The target is a CZB domain-containing protein from Anoxybacillus.

Target sequence: MIVGYETVRPEDVASHYQCRLGKWYFDEQTKKQLQGTPAYEKLNAPHERVHIAAKKAAEAYAKGDLKGAEAQLIELEQASIEVIRLIDELIEKVEKERTFETHLA

Starting nanobody, numbered sequentially rather than by an antibody scheme: QVQLVESGGGLVQAGGSLRLSCAASGSALMFYDVGWYRQAPGKQRDFLAVIAGNGDTDYADSVKGRFTISRDNAKNTAYLQMNSLKVEDTAVYYCAAELIHGNRYDYWGQGTQVTVSS

Predicted starting complex, target first:
């Protein structure tokens, strides 16, 4: 659970998530190490879904469309869960590769 | 799960320098933000510096300009270069790691002692 979520504007919540994850994903060293890996390549779509849902939630909130904003926050949560799962898959894969390389050396 | 071990502490005269290392094992450090903290006897643990997974850094005002955090993902290690050390820098120094997708500082080293003598 994100502490203080209800006290933050929707665009501020989305901005916080984008700063850490997006900066990591698009960093050139991350790309050099992980590009071509299925889980890394699959990350782009749900990461983009987080962006889009956050923007749509902020737009709906600004118009007073509270039901629309709520729907987009649900989509944002679903996309975020998918991102987390894919990152956990990447961690396991990279760790298995490091372990096998160390063991065989 | 990542395991962290600090090294490089010791006794140093005021004005001197030390470089601390935070060696990670069990997981690749590229997935983590790494922070350095310190705790003097009878005091709360203080934040010193953080380096994000993408290399962005931030520092506490008390150490800005004297301490430099860095990381080497190929060596699975983060560093804290400490210059112009003062007696008040005497403390146990800890590194900590947090996954880039989470809010959990679940991983801490056991600490390394730094003692600055006058």
């Amino acid at each position: 659970m994100i502490v203080g979520y209800e006290t933050v504007r929707p665009e501020d919540v989305a901005s916080h998530y984008q700063c850490r994850l997006g900066k990591w994903y698009f960093d050139e060293q991350t790309k050099k190490q992980l590009q071509g890996t299925p889980a890394y390549e699959k990350l782009n779509a749900p990461h983009e879904r987080v962006h889009i849902a956050a923007k749509k939630a902020a737009e709906a909130y600004a118009k007073g469309d509270l039901k629309g904003a709520e729907a987009q926050l649900i989509e944002l949560e679903q996309a975020s869960i998918e991102v987390i799962r894919l990152i956990d898959e990447l961690i396991e894969k990279v760790e298995k590769e490091r372990t096998f390389e160390t063991h065989l050396a | 799960q990542v395991q962290l071990v600090e090294s490089g502490g010791g006794l140093v005269q005021a004005g001197g320098s030390l470089r601390l290392s935070c060696a990670a094992s069990g997981s690749a450090l590229m997935f983590y933000d790494v922070g350095w903290y310190r705790q003097a006897p009878g005091k709360q643990r203080d934040f010193l510096a953080v380096i994000a997974g993408n290399g962005d850094t931030d520092y506490a005002d008390s150490v800005k300009g004297r301490f430099t955090i860095s990381r080497d993902n190929a060596k699975n290690t983060a560093y804290l270069q400490m210059n112009s050390l003062k007696v008040e820098d005497t403390a146990v120094y800890y590194c900590a790691a947090e996954l880039i997708h989470g809010n959990r500082y679940d991983y801490w080293g056991q600490g390394t002692q730094v003692t600055v003598s006058s």

All structures and outcomes here come from computation, not from laboratory measurement.

## Mutant 1

Problem: How does the starting nanobody respond to F31→L in CDR1 together with E98→G in CDR3?

Solution: The mutant scores far below the start and is dropped. Binder F31 originally lies against a hydrophobic patch formed by target W24, L34, L90, I91 and V94, while E98 only grazes target R20. The mutant cannot be placed reliably on the target. Leucine may fill the patch poorly, or glycine may loosen CDR3, but the two effects cannot be separated.

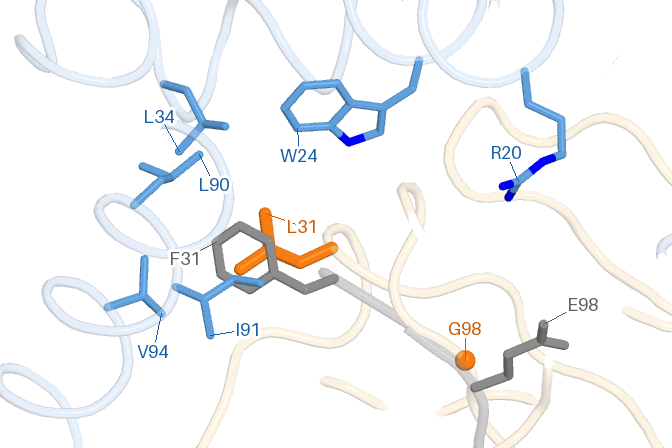
F31→L and E98→G near target R20, W24, L90 and I91, with old side chains gray, new ones orange and target residues blue. The close-ups each come from a single predicted structure, whose polar contacts are dashed; the discussion ignores those that don't recur across predictions.

## Mutant 2

Problem: What happens with S27→Q in CDR1 and G53→R in CDR2?

Solution: The pair is predicted to destabilize the complex, so the start is kept. Binder S27 has a backbone hydrogen bond with target E95, and G53 sits just within reach of target W24. The mutant's position is too uncertain to reveal new contacts, though arginine may be too bulky beside that tryptophan.

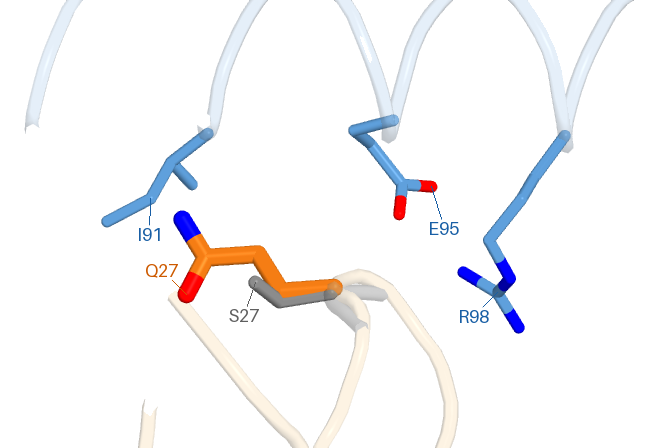
S27→Q near target I91, E95 and R98, with the mutant laid onto the earlier design's pose.

## Mutant 3

Problem: What do two tyrosines, G26→Y in CDR1 and H101→Y in CDR3, do to the design?

Solution: This mutant scores above the start and becomes the best design so far, carrying both mutations forward. Binder H101 touches target I84 and I87. Y101 keeps these, adds target Y17, L21, S80 and V83, and hydrogen-bonds to S80, so the larger ring appears to suit this mostly nonpolar surface. Binder Y26, like the glycine before it, only brushes target E95, although neighboring S27 gains a hydrogen bond to that glutamate.

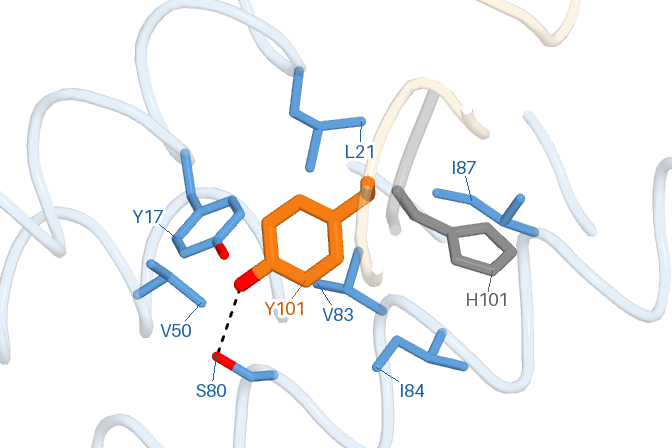
H101→Y among target Y17, L21, S80, V83, I84 and I87.

## Mutant 4

Problem: How does a negative charge in CDR3, I100→D, fare?

Solution: It is far inferior by the score and is discarded. Binder I100 rests against target W24, whereas the aspartate mutant has no dependable placement. A likely reason is that a carboxylate is costly to remove from water and makes a poor partner for the nonpolar face of an indole ring.

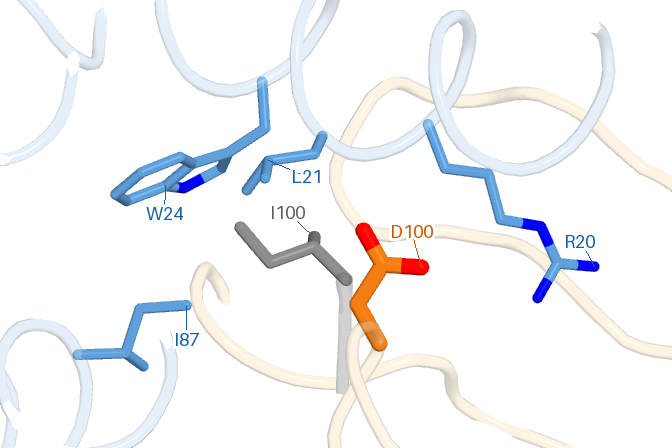
I100→D beside target R20, L21, W24 and I87.

## Mutant 5

Problem: What does G53→R do on its own in CDR2?

Solution: The mutant scores below the best design so far and is not kept. Where glycine hardly reaches target W24, arginine presses against both L21 and W24, but the nanobody shifts. Binder M30 loses its backbone hydrogen bond to target W24 and its packing with Q33 and L34. New contacts, including binder F31 with target I87, apparently fail to repay the cost of making room for the long side chain.

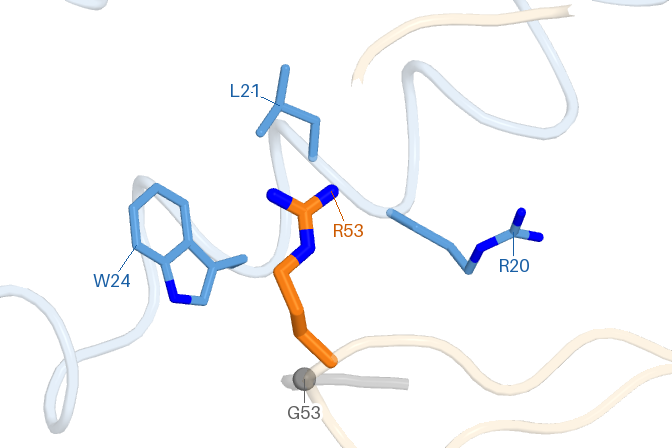
G53→R beside target R20, L21 and W24.

## Mutant 6

Problem: What follows from enlarging a CDR1 side chain with A28→F?

Solution: The mutation is predicted to destabilize the complex and is left behind. Binder A28 lightly touches target V94 and R98, but phenylalanine finds no lasting contact. Elsewhere, binder S27 trades its hydrogen bond with target E95 for one with R98, and CDR3 gains some packing. These changes do not clearly explain the loss.

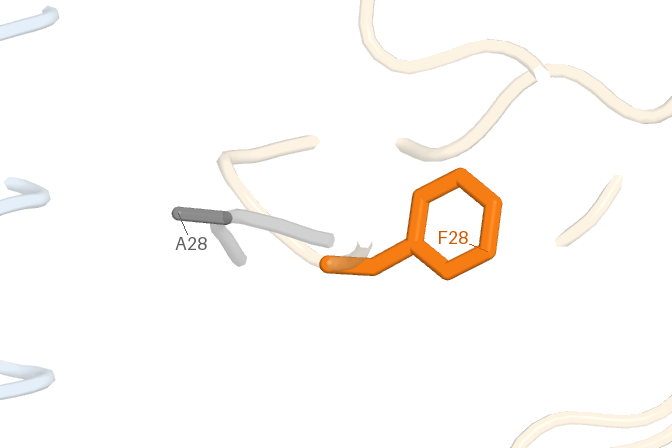
A28→F, with the old binder laid onto the new pose and no target residue close enough to draw.

## Mutant 7

Problem: Does shortening an acidic CDR3 side chain, E98→D, make a difference?

Solution: The mutant is superior by the score, and D98 joins the best design so far. Binder E98 by now forms a salt bridge with target R20. Aspartate preserves that bridge and adds a backbone hydrogen bond to the same arginine, while binder S27 loses its hydrogen bond to target E95. The shorter acid may let the loop sit more snugly against the positive charge.

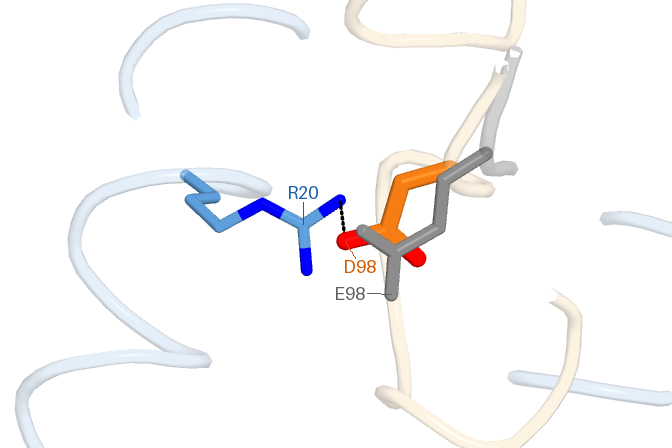
E98→D beside target R20.

## Mutant 8

Problem: How does CDR3 take the added bulk of I100→W and G102→I?

Solution: The pair is predicted to destabilize the complex greatly, and neither mutation is kept. Beforehand, binder I100 contacts target W24, and G102 skims target R20. No trustworthy arrangement emerges for the mutant. Crowding is plausible, as is the loss of a backbone shape that glycine permits.

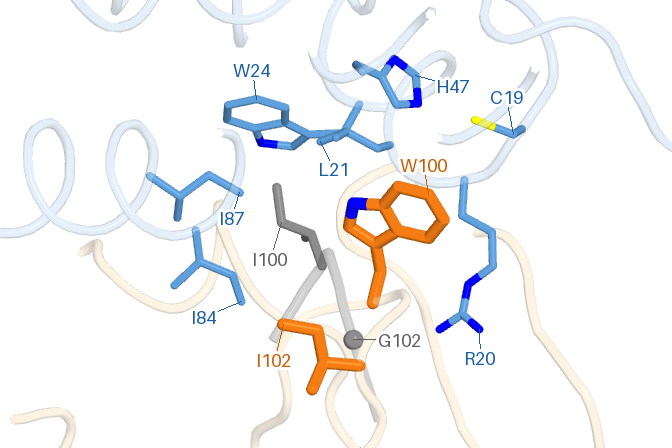
I100→W and G102→I near target R20, L21, W24, I84 and I87.

## Mutant 9

Problem: What about I100→L and G102→D at the same two positions?

Solution: This mutant scores far below the best design so far, which stands. Binder L100 retains the contact with target W24 and adds packing with L21 and a backbone hydrogen bond to R20. Binder D102 has no stable partner, where glycine lightly touched target R20. The contacts do not account for so large a drop; the loop may depend on isoleucine's branching or glycine's flexibility.

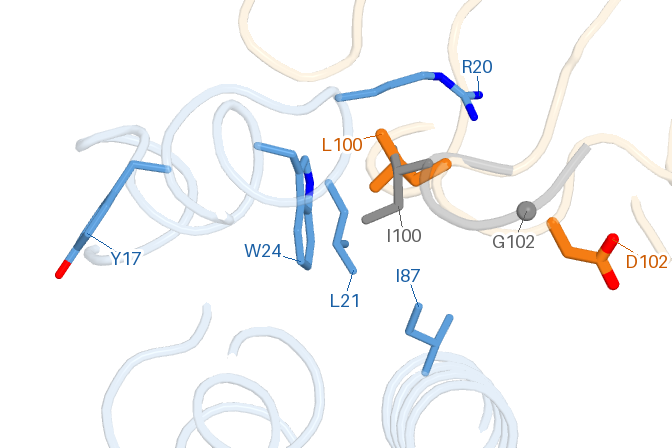
I100→L and G102→D near target Y17, R20, L21, W24 and I87.

## Mutant 10

Problem: What results from reverting Y26→G in CDR1 while making G53→A in CDR2?

Solution: Together they are predicted to stabilize the complex, and both pass into the best design so far. Binder position 26 remains marginal, with glycine grazing target E95 and R98. Binder A53 turns a faint touch on target W24 into real packing. A methyl group plausibly fills a space too small for arginine, although the reversion may also contribute.

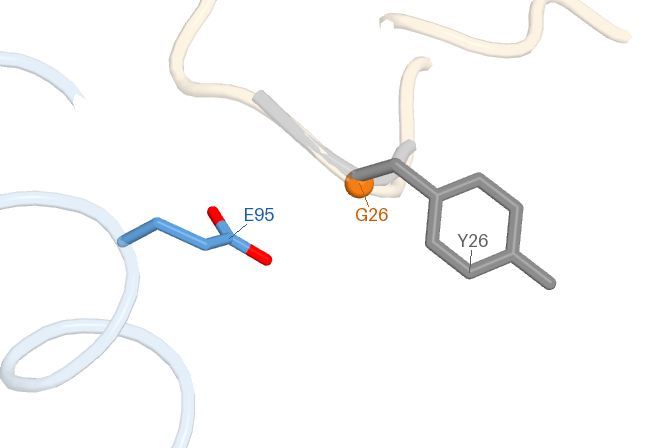
Y26→G beside target E95.

## Mutant 11

Problem: What is the effect of removing a hydroxyl from CDR3 with Y101→F?

Solution: The mutant scores about level with the best design so far, so Y101 stays. Phenylalanine gives up the hydrogen bond to target S80 but still lies against L21, S80, V83, I84 and I87, and also reaches Y17 and V50. This suggests that nonpolar coverage can do the job here without the hydrogen bond.

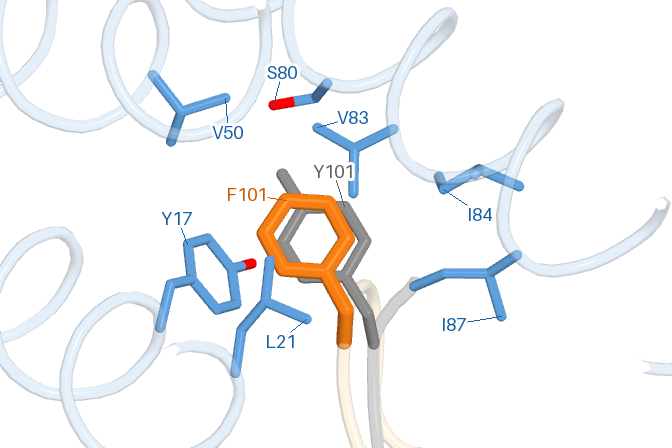
Y101→F among target Y17, L21, V50, S80, V83, I84 and I87.

## Mutant 12

Problem: How does Y101→F fare alongside F31→Y in CDR1?

Solution: By the score the combination is far inferior, and it is dropped. Since Y101→F alone is about neutral, suspicion falls on F31→Y. Binder Y31 keeps the contacts with target W24, L90, I91 and V94 and adds a hydrogen bond to the L90 backbone, while binder framework residue N76 loses its packing with target R98. Burying a hydroxyl in this hydrophobic patch may cost more than the new bond returns.

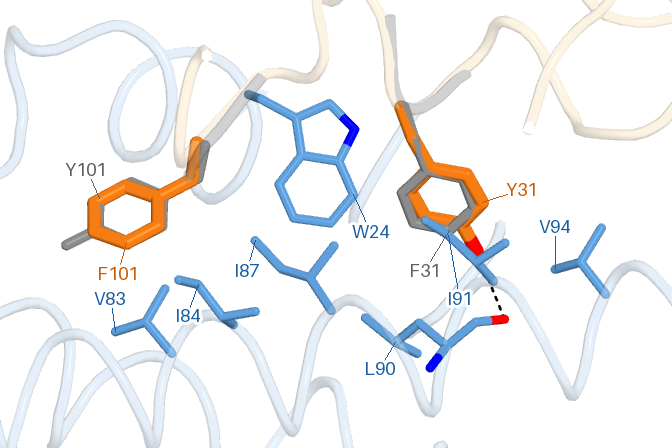
Y101→F and F31→Y near target W24, V83, I84, I87, L90, I91 and V94.

## Mutant 13

Problem: What comes of pairing L99→W with I100→V in CDR3?

Solution: A large destabilization of the complex is predicted, so both are discarded. Binder L99 has a backbone hydrogen bond with target R20, and I100 leans on target W24. The mutant cannot be positioned with confidence. Tryptophan could displace the loop, or valine could provide too little packing, but neither is tested alone.

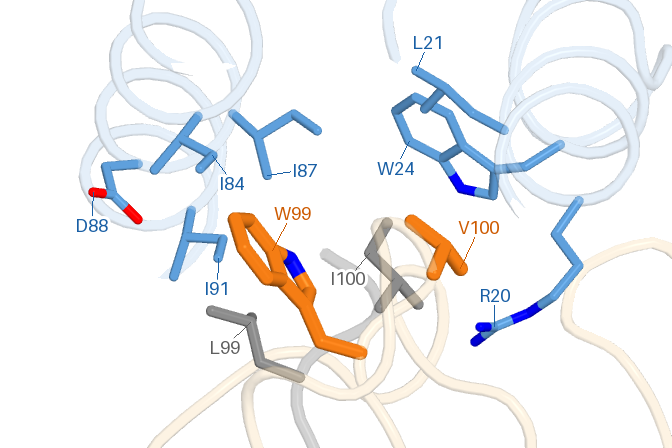
L99→W and I100→V near target R20, L21, W24, I87 and I91.

## Mutant 14

Problem: How does CDR1 respond to G26→F with F31→I?

Solution: The mutant scores far below the best design so far and is set aside. Binder F26 makes no persistent contact, where glycine grazed target E95 and R98. Binder I31 keeps target W24 and picks up I87, but loses L90, I91 and V94. The nanobody also shifts, separating its M30 from target Q33 and its N76 from target R98. Isoleucine probably cannot span the patch as the phenyl ring does.

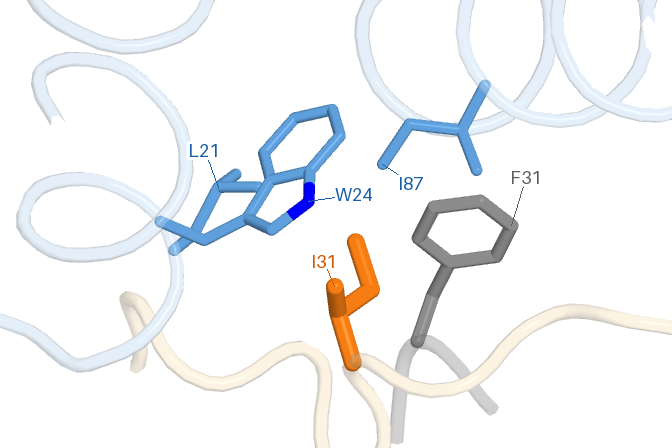
F31→I near target L21, W24 and I87, with the old binder laid onto the new pose.

## Mutant 15

Problem: What do N54→D in CDR2 and L99→Y in CDR3 do together?

Solution: The result is inferior by the score, and neither is retained. Binder D54 touches target K23 and D27, just as asparagine does. Binder Y99 keeps the backbone hydrogen bond to target R20 and adds packing with I87 and I91. Repulsion between binder D54 and target D27 may outweigh that gain, but the contacts alone do not settle the cause.

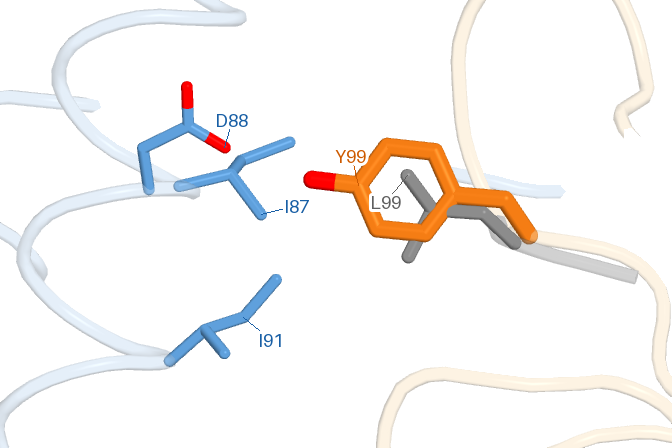
L99→Y beside target I87, D88 and I91.

## Mutant 16

Problem: What happens when Y101→H restores the original residue at this CDR3 position?

Solution: The reversion is predicted to destabilize the complex, so tyrosine remains. Histidine contacts only target I84 and I87, giving up L21, S80 and V83 along with the hydrogen bond to S80. Its smaller, more polar ring seems to cover this surface less well. This single mutation supports a role for H101→Y in the gain of mutant 3.

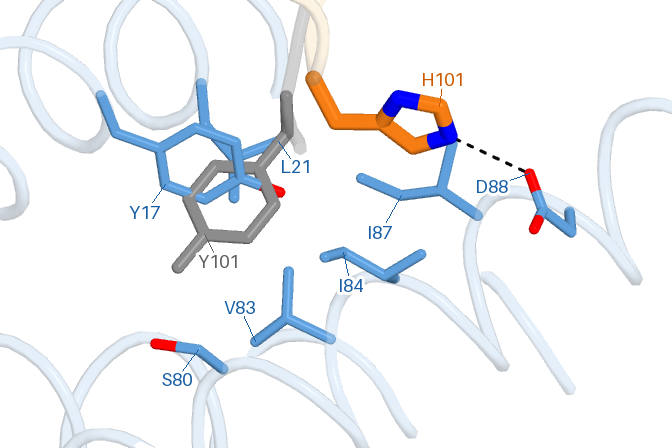
Y101→H among target Y17, L21, S80, V83, I84 and I87.

## Mutant 17

Problem: Where do S27→H in CDR1 and Y101→L in CDR3 leave the design?

Solution: The score is essentially unchanged, and the best design so far is kept. Binder H27 settles against target I91, which serine only brushes. Binder L101 loses target S80 but holds L21, V83, I84 and I87 and adds Y17. An aromatic ring may therefore be optional at 101, unless H27 is offsetting a loss.

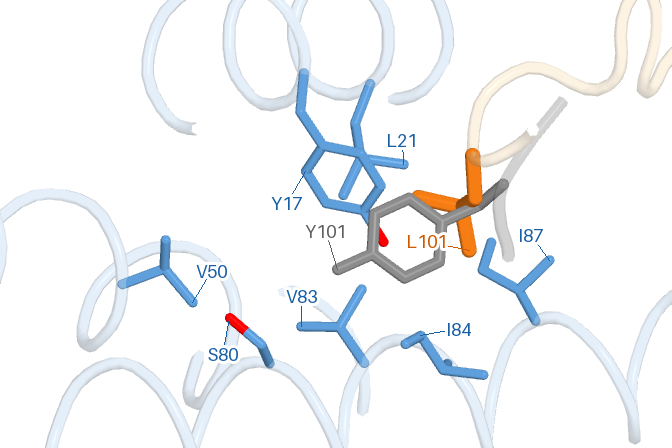
Y101→L among target Y17, L21, V50, S80, V83, I84 and I87.

## What the predictions favor

The best design overall carries G53→A, E98→D and H101→Y. It scores far above the start, and its predicted interface is moderately confident.

Final sequence: QVQLVESGGGLVQAGGSLRLSCAASGSALMFYDVGWYRQAPGKQRDFLAVIAANGDTDYADSVKGRFTISRDNAKNTAYLQMNSLKVEDTAVYYCAADLIYGNRYDYWGQGTQVTVSS

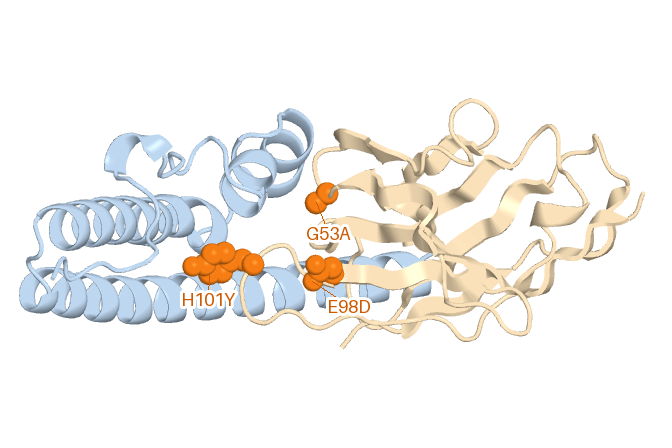
The whole final complex, with the target pale blue, the binder pale orange and the side chains that differ from the start as orange spheres.

The predictions favor a binder that surrounds target W24 with closely fitted nonpolar groups. Binder F31 spans from that tryptophan to target L90, I91 and V94, while binder I100 and A53 also rest on it and M30 adds a backbone hydrogen bond. Phenylalanine at 31 and isoleucine at 100 are the safest choices, since every mutant that replaces either scores far lower, though most carry a second mutation. At 53, small alanine is preferred to arginine.

Binder position 101 does best with a sizable, mostly hydrophobic side chain over target L21, V83, I84 and I87. Tyrosine and phenylalanine serve about equally, leucine may too, and histidine falls short. Target R20 is best met with acids, with binder D33 and D98 forming salt bridges and L99 supplying a backbone hydrogen bond.

The predictions disfavor a negative charge at binder position 100, bulk at 28 or 53, and probably a hydroxyl at 31. Replacing binder G102 or enlarging L99 also looks risky, although both are tried only in pairs. Extra contacts are no guarantee of a better score, particularly when they shift the nanobody or bury a polar group.